# Pairing a minibinder with a strand of the sea urchin egg jelly receptor

An exposed β-strand poses an awkward chemical problem. Its backbone offers hydrogen bonds, but water already satisfies them, so a binder that pairs with it must also fit the side chains alongside. On the C-type lectin domain of the sperm receptor for egg jelly from Strongylocentrotus purpuratus, those range from aromatic and aliphatic to fully charged within a few residues.

The target sequence is: AFGYCYLWERVDYNWTQARESCIDQGRGAELASIHSAEENAFVYAQIRRYAWIGLSDQVTEGVFDYADGTPVDYLSFPDKNKQSETRDCVYVKHLRVDNWSLLDCRANKTSICK

The starting minibinder, 84 residues long, is: SEEERRRERPRYVLFFQKEIGGRPERISAYFDEDNNFLDAIAGRKKLSLKELAAYVLEHAREEYEKTGTPMLKKMIEKLEKVVN

Structure prediction before any mutation:
Amino acid sequence: AFGYCYLWERVDYNWTQARESCIDQGRGAELASIHSAEENAFVYAQIRRYAWIGLSDQVTEGVFDYADGTPVDYLSFPDKNKQSETRDCVYVKHLRVDNWSLLDCRANKTSICK
Amino acid sequence: SEEERRRERPRYVLFFQKEIGGRPERISAYFDEDNNFLDAIAGRKKLSLKELAAYVLEHAREEYEKTGTPMLKKMIEKLEKVVN
């Protein structure tokens, strides 16, 4: 359940390892979903390195879904963000504007759990 | 020492917003790999470390009641020793 509580895990994992690490924290924990500019700002202000979030198109190429099953109702990609068959997973930068980027899910990043 | 370096390099950062005196405060709490409390920062309000730890403990208890998250239970146990 969403409770305005986030965990930033400062160990570099690939996306799947990061997700498993979040799930291992307890029932209902997952890689974070972000649903507004306000939430995005709260998150990026707290991290100091790039972090995986739960958004990916690994199930159906070109169709992005959150691991926690919540709707994709907010995005913060640059204007020229282009889909790629090899860049399926989304990470957040600690930047104010257009701070999400796609990357190969096998890359290592820190992660945010909700 | 290596122990000091481990305390200065937190594994986990728990961050949340909490109303204090009717105003929202952003709190970040830093923990090592064993869930020991290392430090906390409030965004706009100057609070002592002990006061911050008490707010973190209060929040962690609230979240544990909602979720049952085992990591929160461990953090609570460690925080209780700090807050006294």
């Amino acid at each position: 359940a969403f409770g305005y509580c986030y965990l930033w895990e400062r160990v570099d994992y690939n996306w799947t390892q990061a997700r498993e690490s979040c799930i291992d924290q307890g029932r209902g924990a997952e890689l974070a979903s972000i649903h507004s500019a306000e939430e995005n700002a709260f998150v990026y202000a707290q991290i100091r390195r790039y972090a995986w979030i739960g958004l990916s198109d690994q199930v159906t190429e070109g169709v992005f879904d959150y691991a926690d099953g919540t709707p994709v109702d907010y995005l913060s990609f640059p204007d020229k963000n282009k889909q790629s068959e090899t860049r399926d997973c989304v990470y957040v930068k600690h930047l104010r504007v257009d701070n999400w980027s796609l990357l190969d899910c096998r890359a290592n990043k820190t992660s945010i759990c909700k | 020492s290596e122990e000091e370096r481990r305390r200065e390099r937190p594994r986990y950062v728990l961050f949340f917003q909490k109303e204090i005196g009717g105003r929202p405060e952003r709190i970040s709490a830093y923990f090592d790999e064993d869930n020991n409390f290392l430090d906390a920062i409030a965004g706009r309000k100057k609070l002592s470390l002990k006061e911050l730890a008490a707010y973190v403990l209060e929040h962690a208890r609230e979240e544990y009641e909602k979720t049952g998250t085992p990591m929160l239970k461990k953090m609570i146990e460690k925080l209780e020793k700090v807050v006294n």

The binder's first strand runs beside the target's, with binder R11, V13 and F15 making backbone hydrogen bonds to target R10, W8 and Y6, respectively. On one flank, the binder's first two strands meet the target helix bearing F42 and Q46. On the other, its second and third helices approach target C5, L7 and Q25.

Each variant is made from the parent, meaning the best design so far, and compared with it. All structures and changes in binding here are computed predictions, with no measurement behind them.

## The paired strand

We begin with L14->S, in the binder's first strand, where the leucine rests against target C5. The mutation is predicted to diminish binding severely, and the variant cannot be placed reliably on the target. Serine probably removes nonpolar bulk that supports the interface or the binder's own fold.

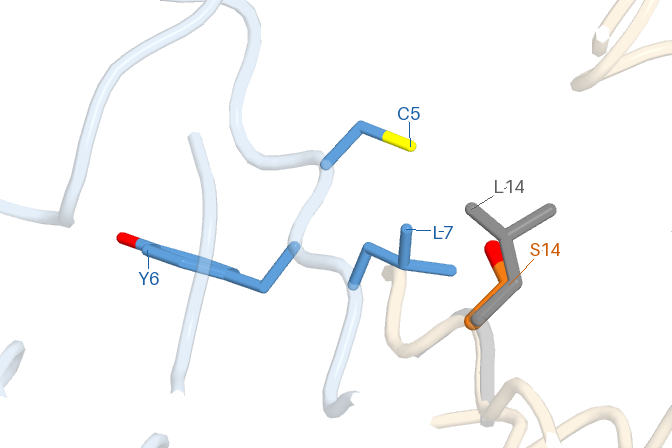
L14->S is overlaid on the parent's pose near target C5, Y6 and L7, with the old side chain gray, the new one orange and target residues blue. Dashes in these pictures mark polar contacts in a single prediction; the discussion ignores those that don't recur across predictions.

Next door, F15->R replaces a ring that lies against target Y6, F42, V43 and Q46. This is predicted to be very harmful, leaving no trustworthy model of the complex. The likely cost is that of burying a charge in a largely hydrophobic patch.

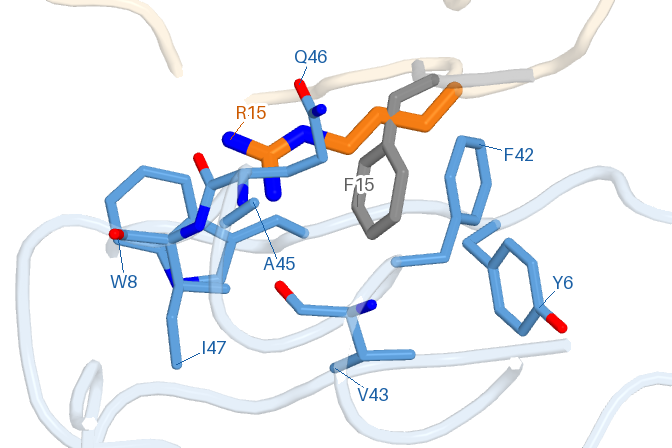
F15->R is overlaid on the parent's pose among target Y6, W8, F42, V43 and Q46.

F15->M exchanges the same ring, with the same neighbours, for a flexible thioether. It is predicted to boost binding, and this variant becomes the parent. Methionine keeps the backbone bond and the packing on target Y6 and Q46, while trading F42 and V43 for W8 and I47; binder L14 also loses its contact with target C5. A pliable nonpolar chain may follow the contours between strand and helix better than a rigid ring.

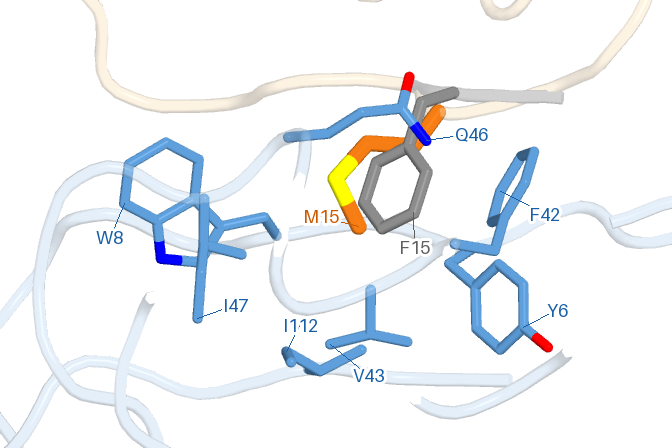
F15->M is shown with target Y6, W8, F42, V43, Q46 and I47.

On the strand's opposite face, Y12->L alters a tyrosine that lies across target L7 and E9. Binding is predicted to diminish sharply, and no dependable pose emerges. Hydrophobicity alone seems insufficient here, perhaps because leucine lacks the ring's reach and its polar tip.

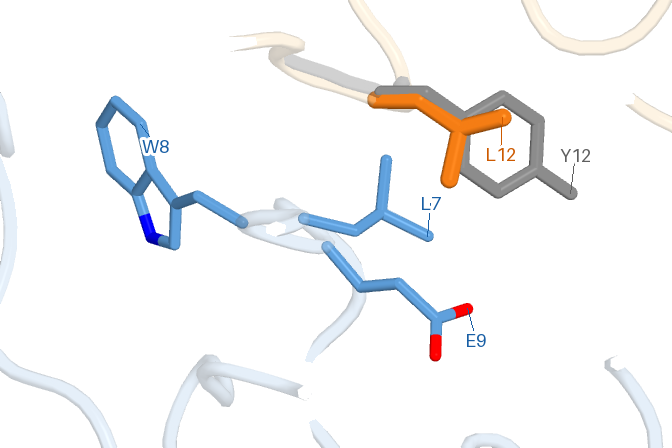
Y12->L is superimposed on the parent's pose beside target L7, W8 and E9.

## The second strand and the polar end of the first

P24->N changes a proline in the binder's second strand that has no persistent contact with the target in this parent. The mutation is predicted to be harmful. Asparagine makes no lasting contact either, so the contacts do not explain the result, although proline may help hold the local backbone in shape.

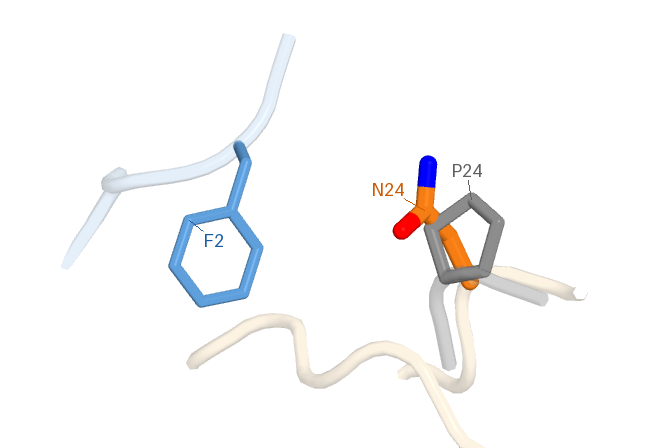
P24->N is shown with target F2.

Further along that strand, binder R26 leans on target F42 and Q46, and R26->Y puts an aromatic ring in its place. This is predicted to diminish binding greatly. Tyrosine touches F42 but no longer Q46, and binder M15 gains a contact with F42. Those modest shifts hardly account for so large an effect; the stiff, bulky ring may be difficult to accommodate beside the helix.

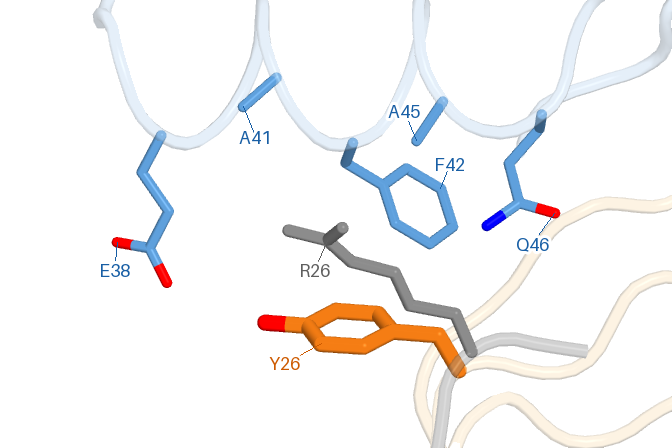
R26->Y is shown facing target E38, A41, F42, A45 and Q46.

Back on the first strand, R11->Q replaces an arginine that pairs with the backbone of target R10 and packs against target V11. The exchange is predicted to be harmful. Glutamine preserves the backbone bond but gives up V11, suggesting that arginine's length matters, and possibly its charge near target E9.

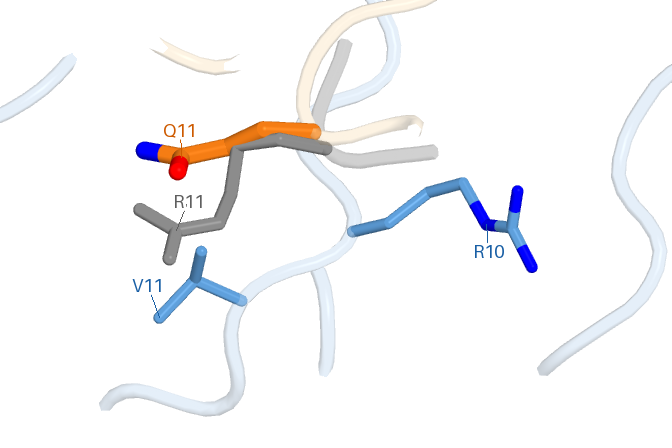
R11->Q is shown beside target R10 and V11.

R26->N puts a short amide where the binder's arginine meets target F42 and Q46. This mutation is predicted to be helpful, and it joins M15 in the new parent. Asparagine retains only F42, and binder M15 adds F42 to its contacts. Tyrosine produces the same pattern, so the contacts cannot explain the difference. A compact side chain may simply let the sheet settle more comfortably against the helix.

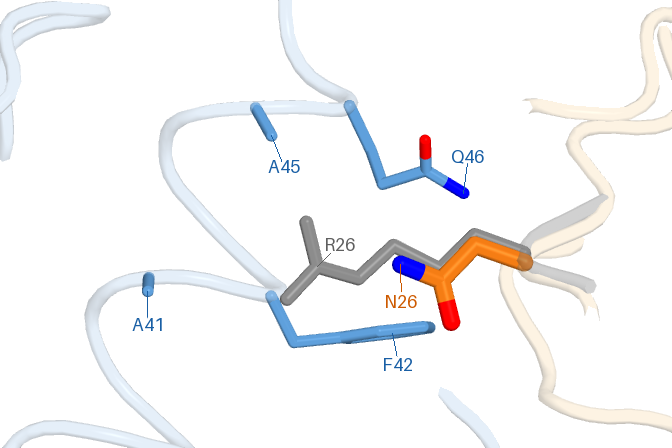
R26->N is shown with target A41, F42, A45 and Q46.

## The two flanks of the sheet

In the binder's second helix, H59->K changes a histidine that touches target C5. The mutation is predicted to be harmless but no improvement, so the parent stays. Lysine still reaches C5, which suggests that this contact does not require a ring. Binder Q17 also picks up target A1, and binder T69 hydrogen-bonds to the backbone of target Q25, without evident benefit.

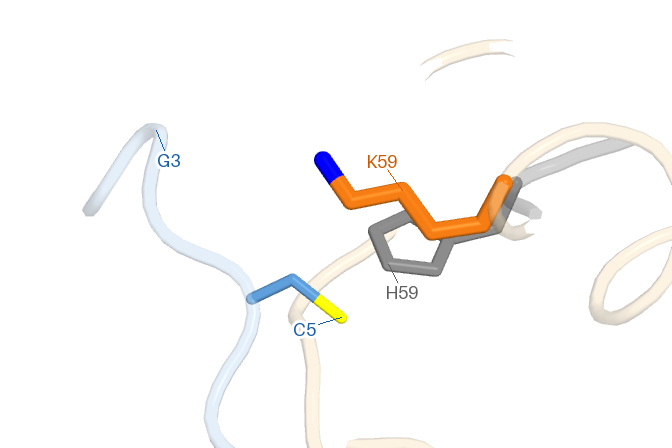
H59->K is shown near target G3 and C5.

From the third helix, binder M71 spans target L7 and Q25, and M71->V makes it shorter and branched. Binding is predicted to diminish. Valine loses L7 and only grazes Q25, and a backbone hydrogen bond from binder T67 to target R27 disappears. Methionine's reach is probably needed to bridge this gap.

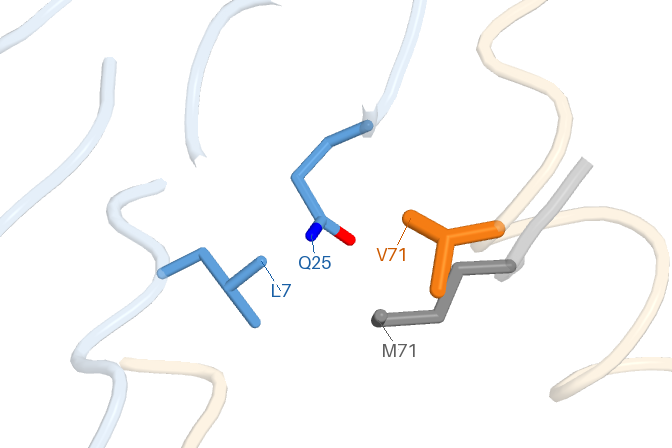
M71->V is shown with target L7 and Q25.

On the other flank, N26->S trims the asparagine that sits against target F42. Predicted binding is essentially unchanged, and the parent keeps asparagine. Serine maintains the F42 contact, consistent with a position that suits small polar residues without requiring an amide.

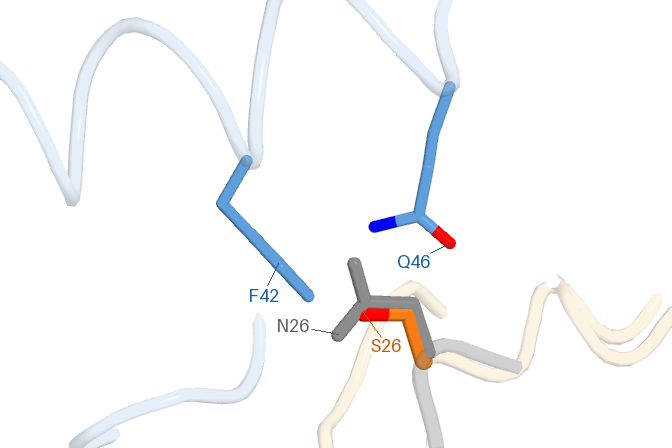
N26->S is shown next to target F42 and Q46.

Y12->E puts a carboxylate in place of the binder ring that covers target L7 and E9. It is predicted to be severely harmful, with no well-defined bound arrangement. Repulsion from E9 could contribute, but neutral leucine also fares badly, so loss of the tyrosine is the simpler shared explanation.

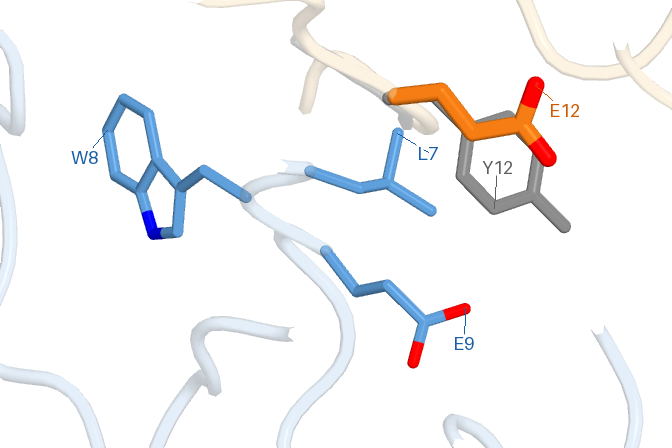
Y12->E is overlaid on the parent's pose beside target L7, W8 and E9.

Q17->A cuts back a first-strand glutamine that contacts target F42. This is predicted to be harmless, though with no gain it is not carried forward. Alanine touches target A1 instead, so the glutamine's contact with F42 appears dispensable, perhaps because binder M15 and N26 also cover that ring.

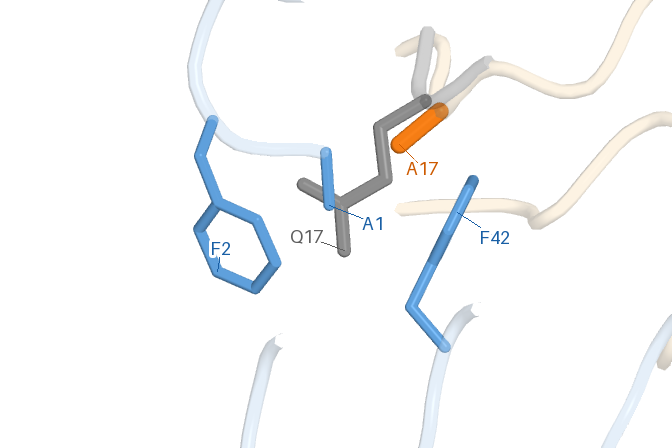
Q17->A is shown with target A1, F2 and F42.

## The centre and ends of the paired strand

In the loop leading into the first strand, P10->A replaces a proline that rests on target R10. The mutation is predicted to boost binding and is carried into the parent. The backbones of binder R7, E8 and A10 now hydrogen-bond to target R10, and binder E8 adds a salt bridge. Removing the proline ring plausibly lets this segment turn its carbonyls toward the arginine, whose guanidinium can donate several hydrogen bonds at once.

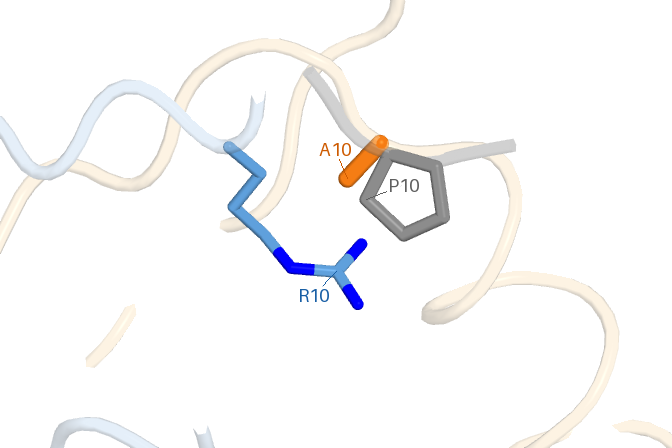
Binder P10->A is shown with target R10.

At the centre, M15->A leaves a methyl group where methionine contacts target Y6, W8, F42, Q46 and I47. Binding is predicted to diminish steeply. Alanine keeps the backbone bond and touches F42 and Q46, but the packing against Y6, W8 and I47 is gone, and binder E19 and P24 both lose contact with target F2. An underfilled centre seems to loosen the far end of the interface too.

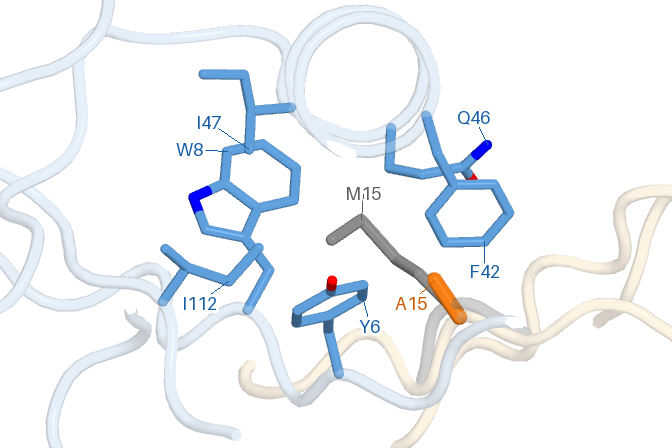
M15->A is shown among target Y6, W8, F42, Q46 and I47.

In the first helix, E8->W changes the glutamate that holds target R10 through both its backbone and its charge. The substitution is predicted to be harmful. Tryptophan can stack on arginine, but here it merely brushes R10, and binder Q17 comes away from target F42. Such a glancing contact is presumably a poor exchange for the salt bridge and hydrogen bond.

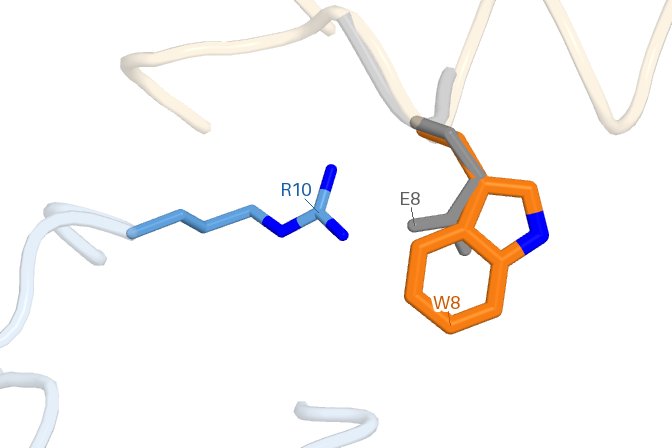
E8->W is shown beside target R10.

At the far end of the first strand, E19->Y replaces a glutamate lying against target F2. This is predicted to diminish binding drastically, and the binder's placement becomes uncertain. The parent's contact with F2 offers no clear reason, but an aromatic neighbour evidently does not guarantee a place for another ring.

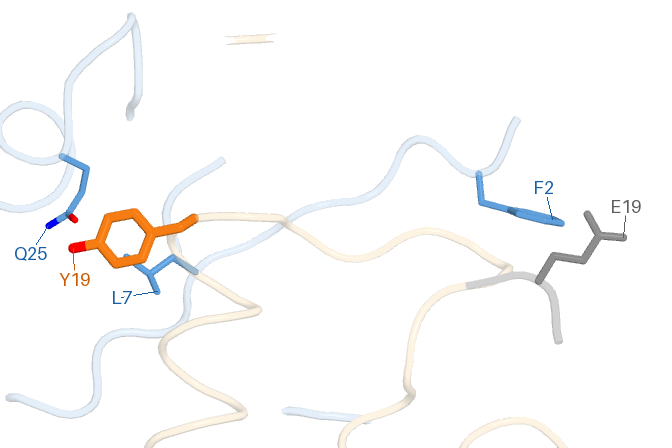
E19->Y is superimposed on the parent's pose with target F2, L7 and Q25.

A10->I enlarges the binder's loop alanine, whose backbone bonds to target R10. The larger residue is predicted to be very harmful. Isoleucine packs against the arginine in place of that bond, and binder E8 loses both its hydrogen bond and its salt bridge. Like proline, a β-branched residue may keep the loop from arranging its polar groups around R10.

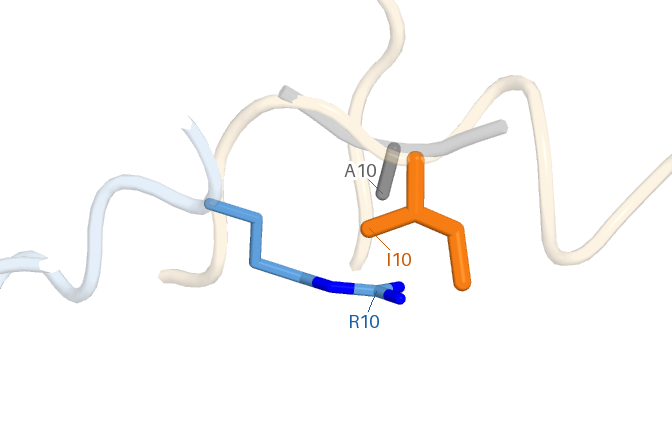
Binder A10->I is shown with target R10.

E19->I puts a branched hydrocarbon where the binder's glutamate meets target F2. It is predicted to diminish binding greatly, and no convincing complex is modelled. Since both hydrophobic replacements fare badly, glutamate's charge or polarity may help define how this end of the strand sits, though the contacts do not show how.

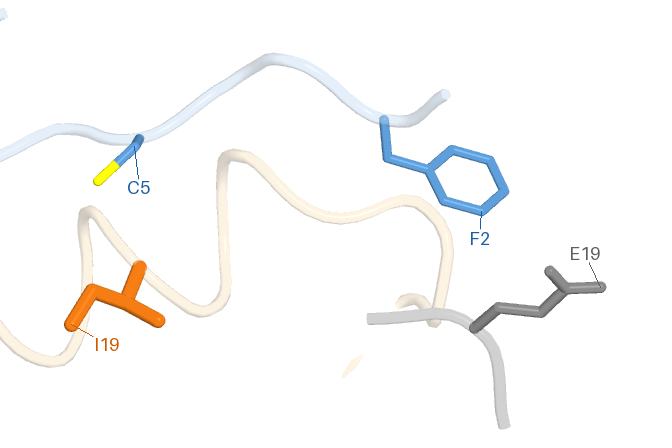
E19->I is overlaid on the parent's pose with target F2 and C5.

## The interface as a whole

The best design of the series carries P10->A/F15->M/R26->N. Together these mutations are predicted to boost binding greatly over the start, and the interface is modelled with confidence.

Its sequence is: SEEERRRERARYVLMFQKEIGGRPENISAYFDEDNNFLDAIAGRKKLSLKELAAYVLEHAREEYEKTGTPMLKKMIEKLEKVVN

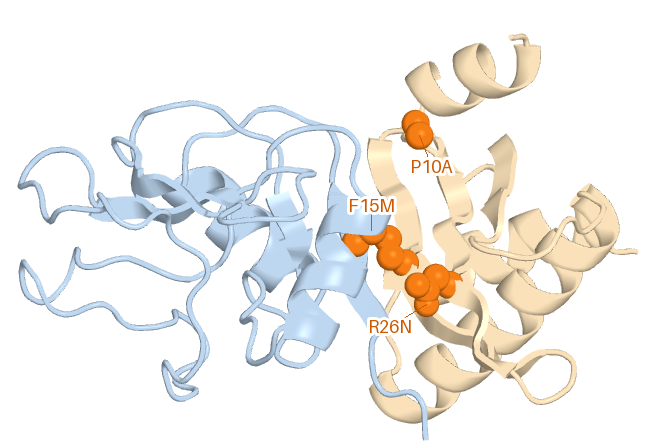
The final complex is shown with the target pale blue, the binder pale orange and the side chains that differ from the start as orange spheres.

The predictions favor a binder strand that pairs with target Y6, W8 and R10 and fills the neighbouring hydrophobic patch from position 15. Methionine suits that position better than phenylalanine, while alanine and arginine are strongly disfavored. Across the strand, the preferred binder residues are tyrosine at 12, leucine at 14 and a long methionine at 71, reaching target L7 and Q25.

Around target R10, the models favor polar recognition, with alanine at binder position 10 and glutamate at 8, next to arginine at 11. Beside target F42, binder position 26 does best with a small polar residue, asparagine or serine. Near target F2, binder E19 and P24 are worth keeping, for less certain reasons, whereas positions 17 and 59 tolerate the substitutions tried.

Above all, the predictions argue against stripping nonpolar bulk from the middle of the interface, and against adding large hydrophobic side chains around its rim, at binder positions 8, 10, 19 and 26.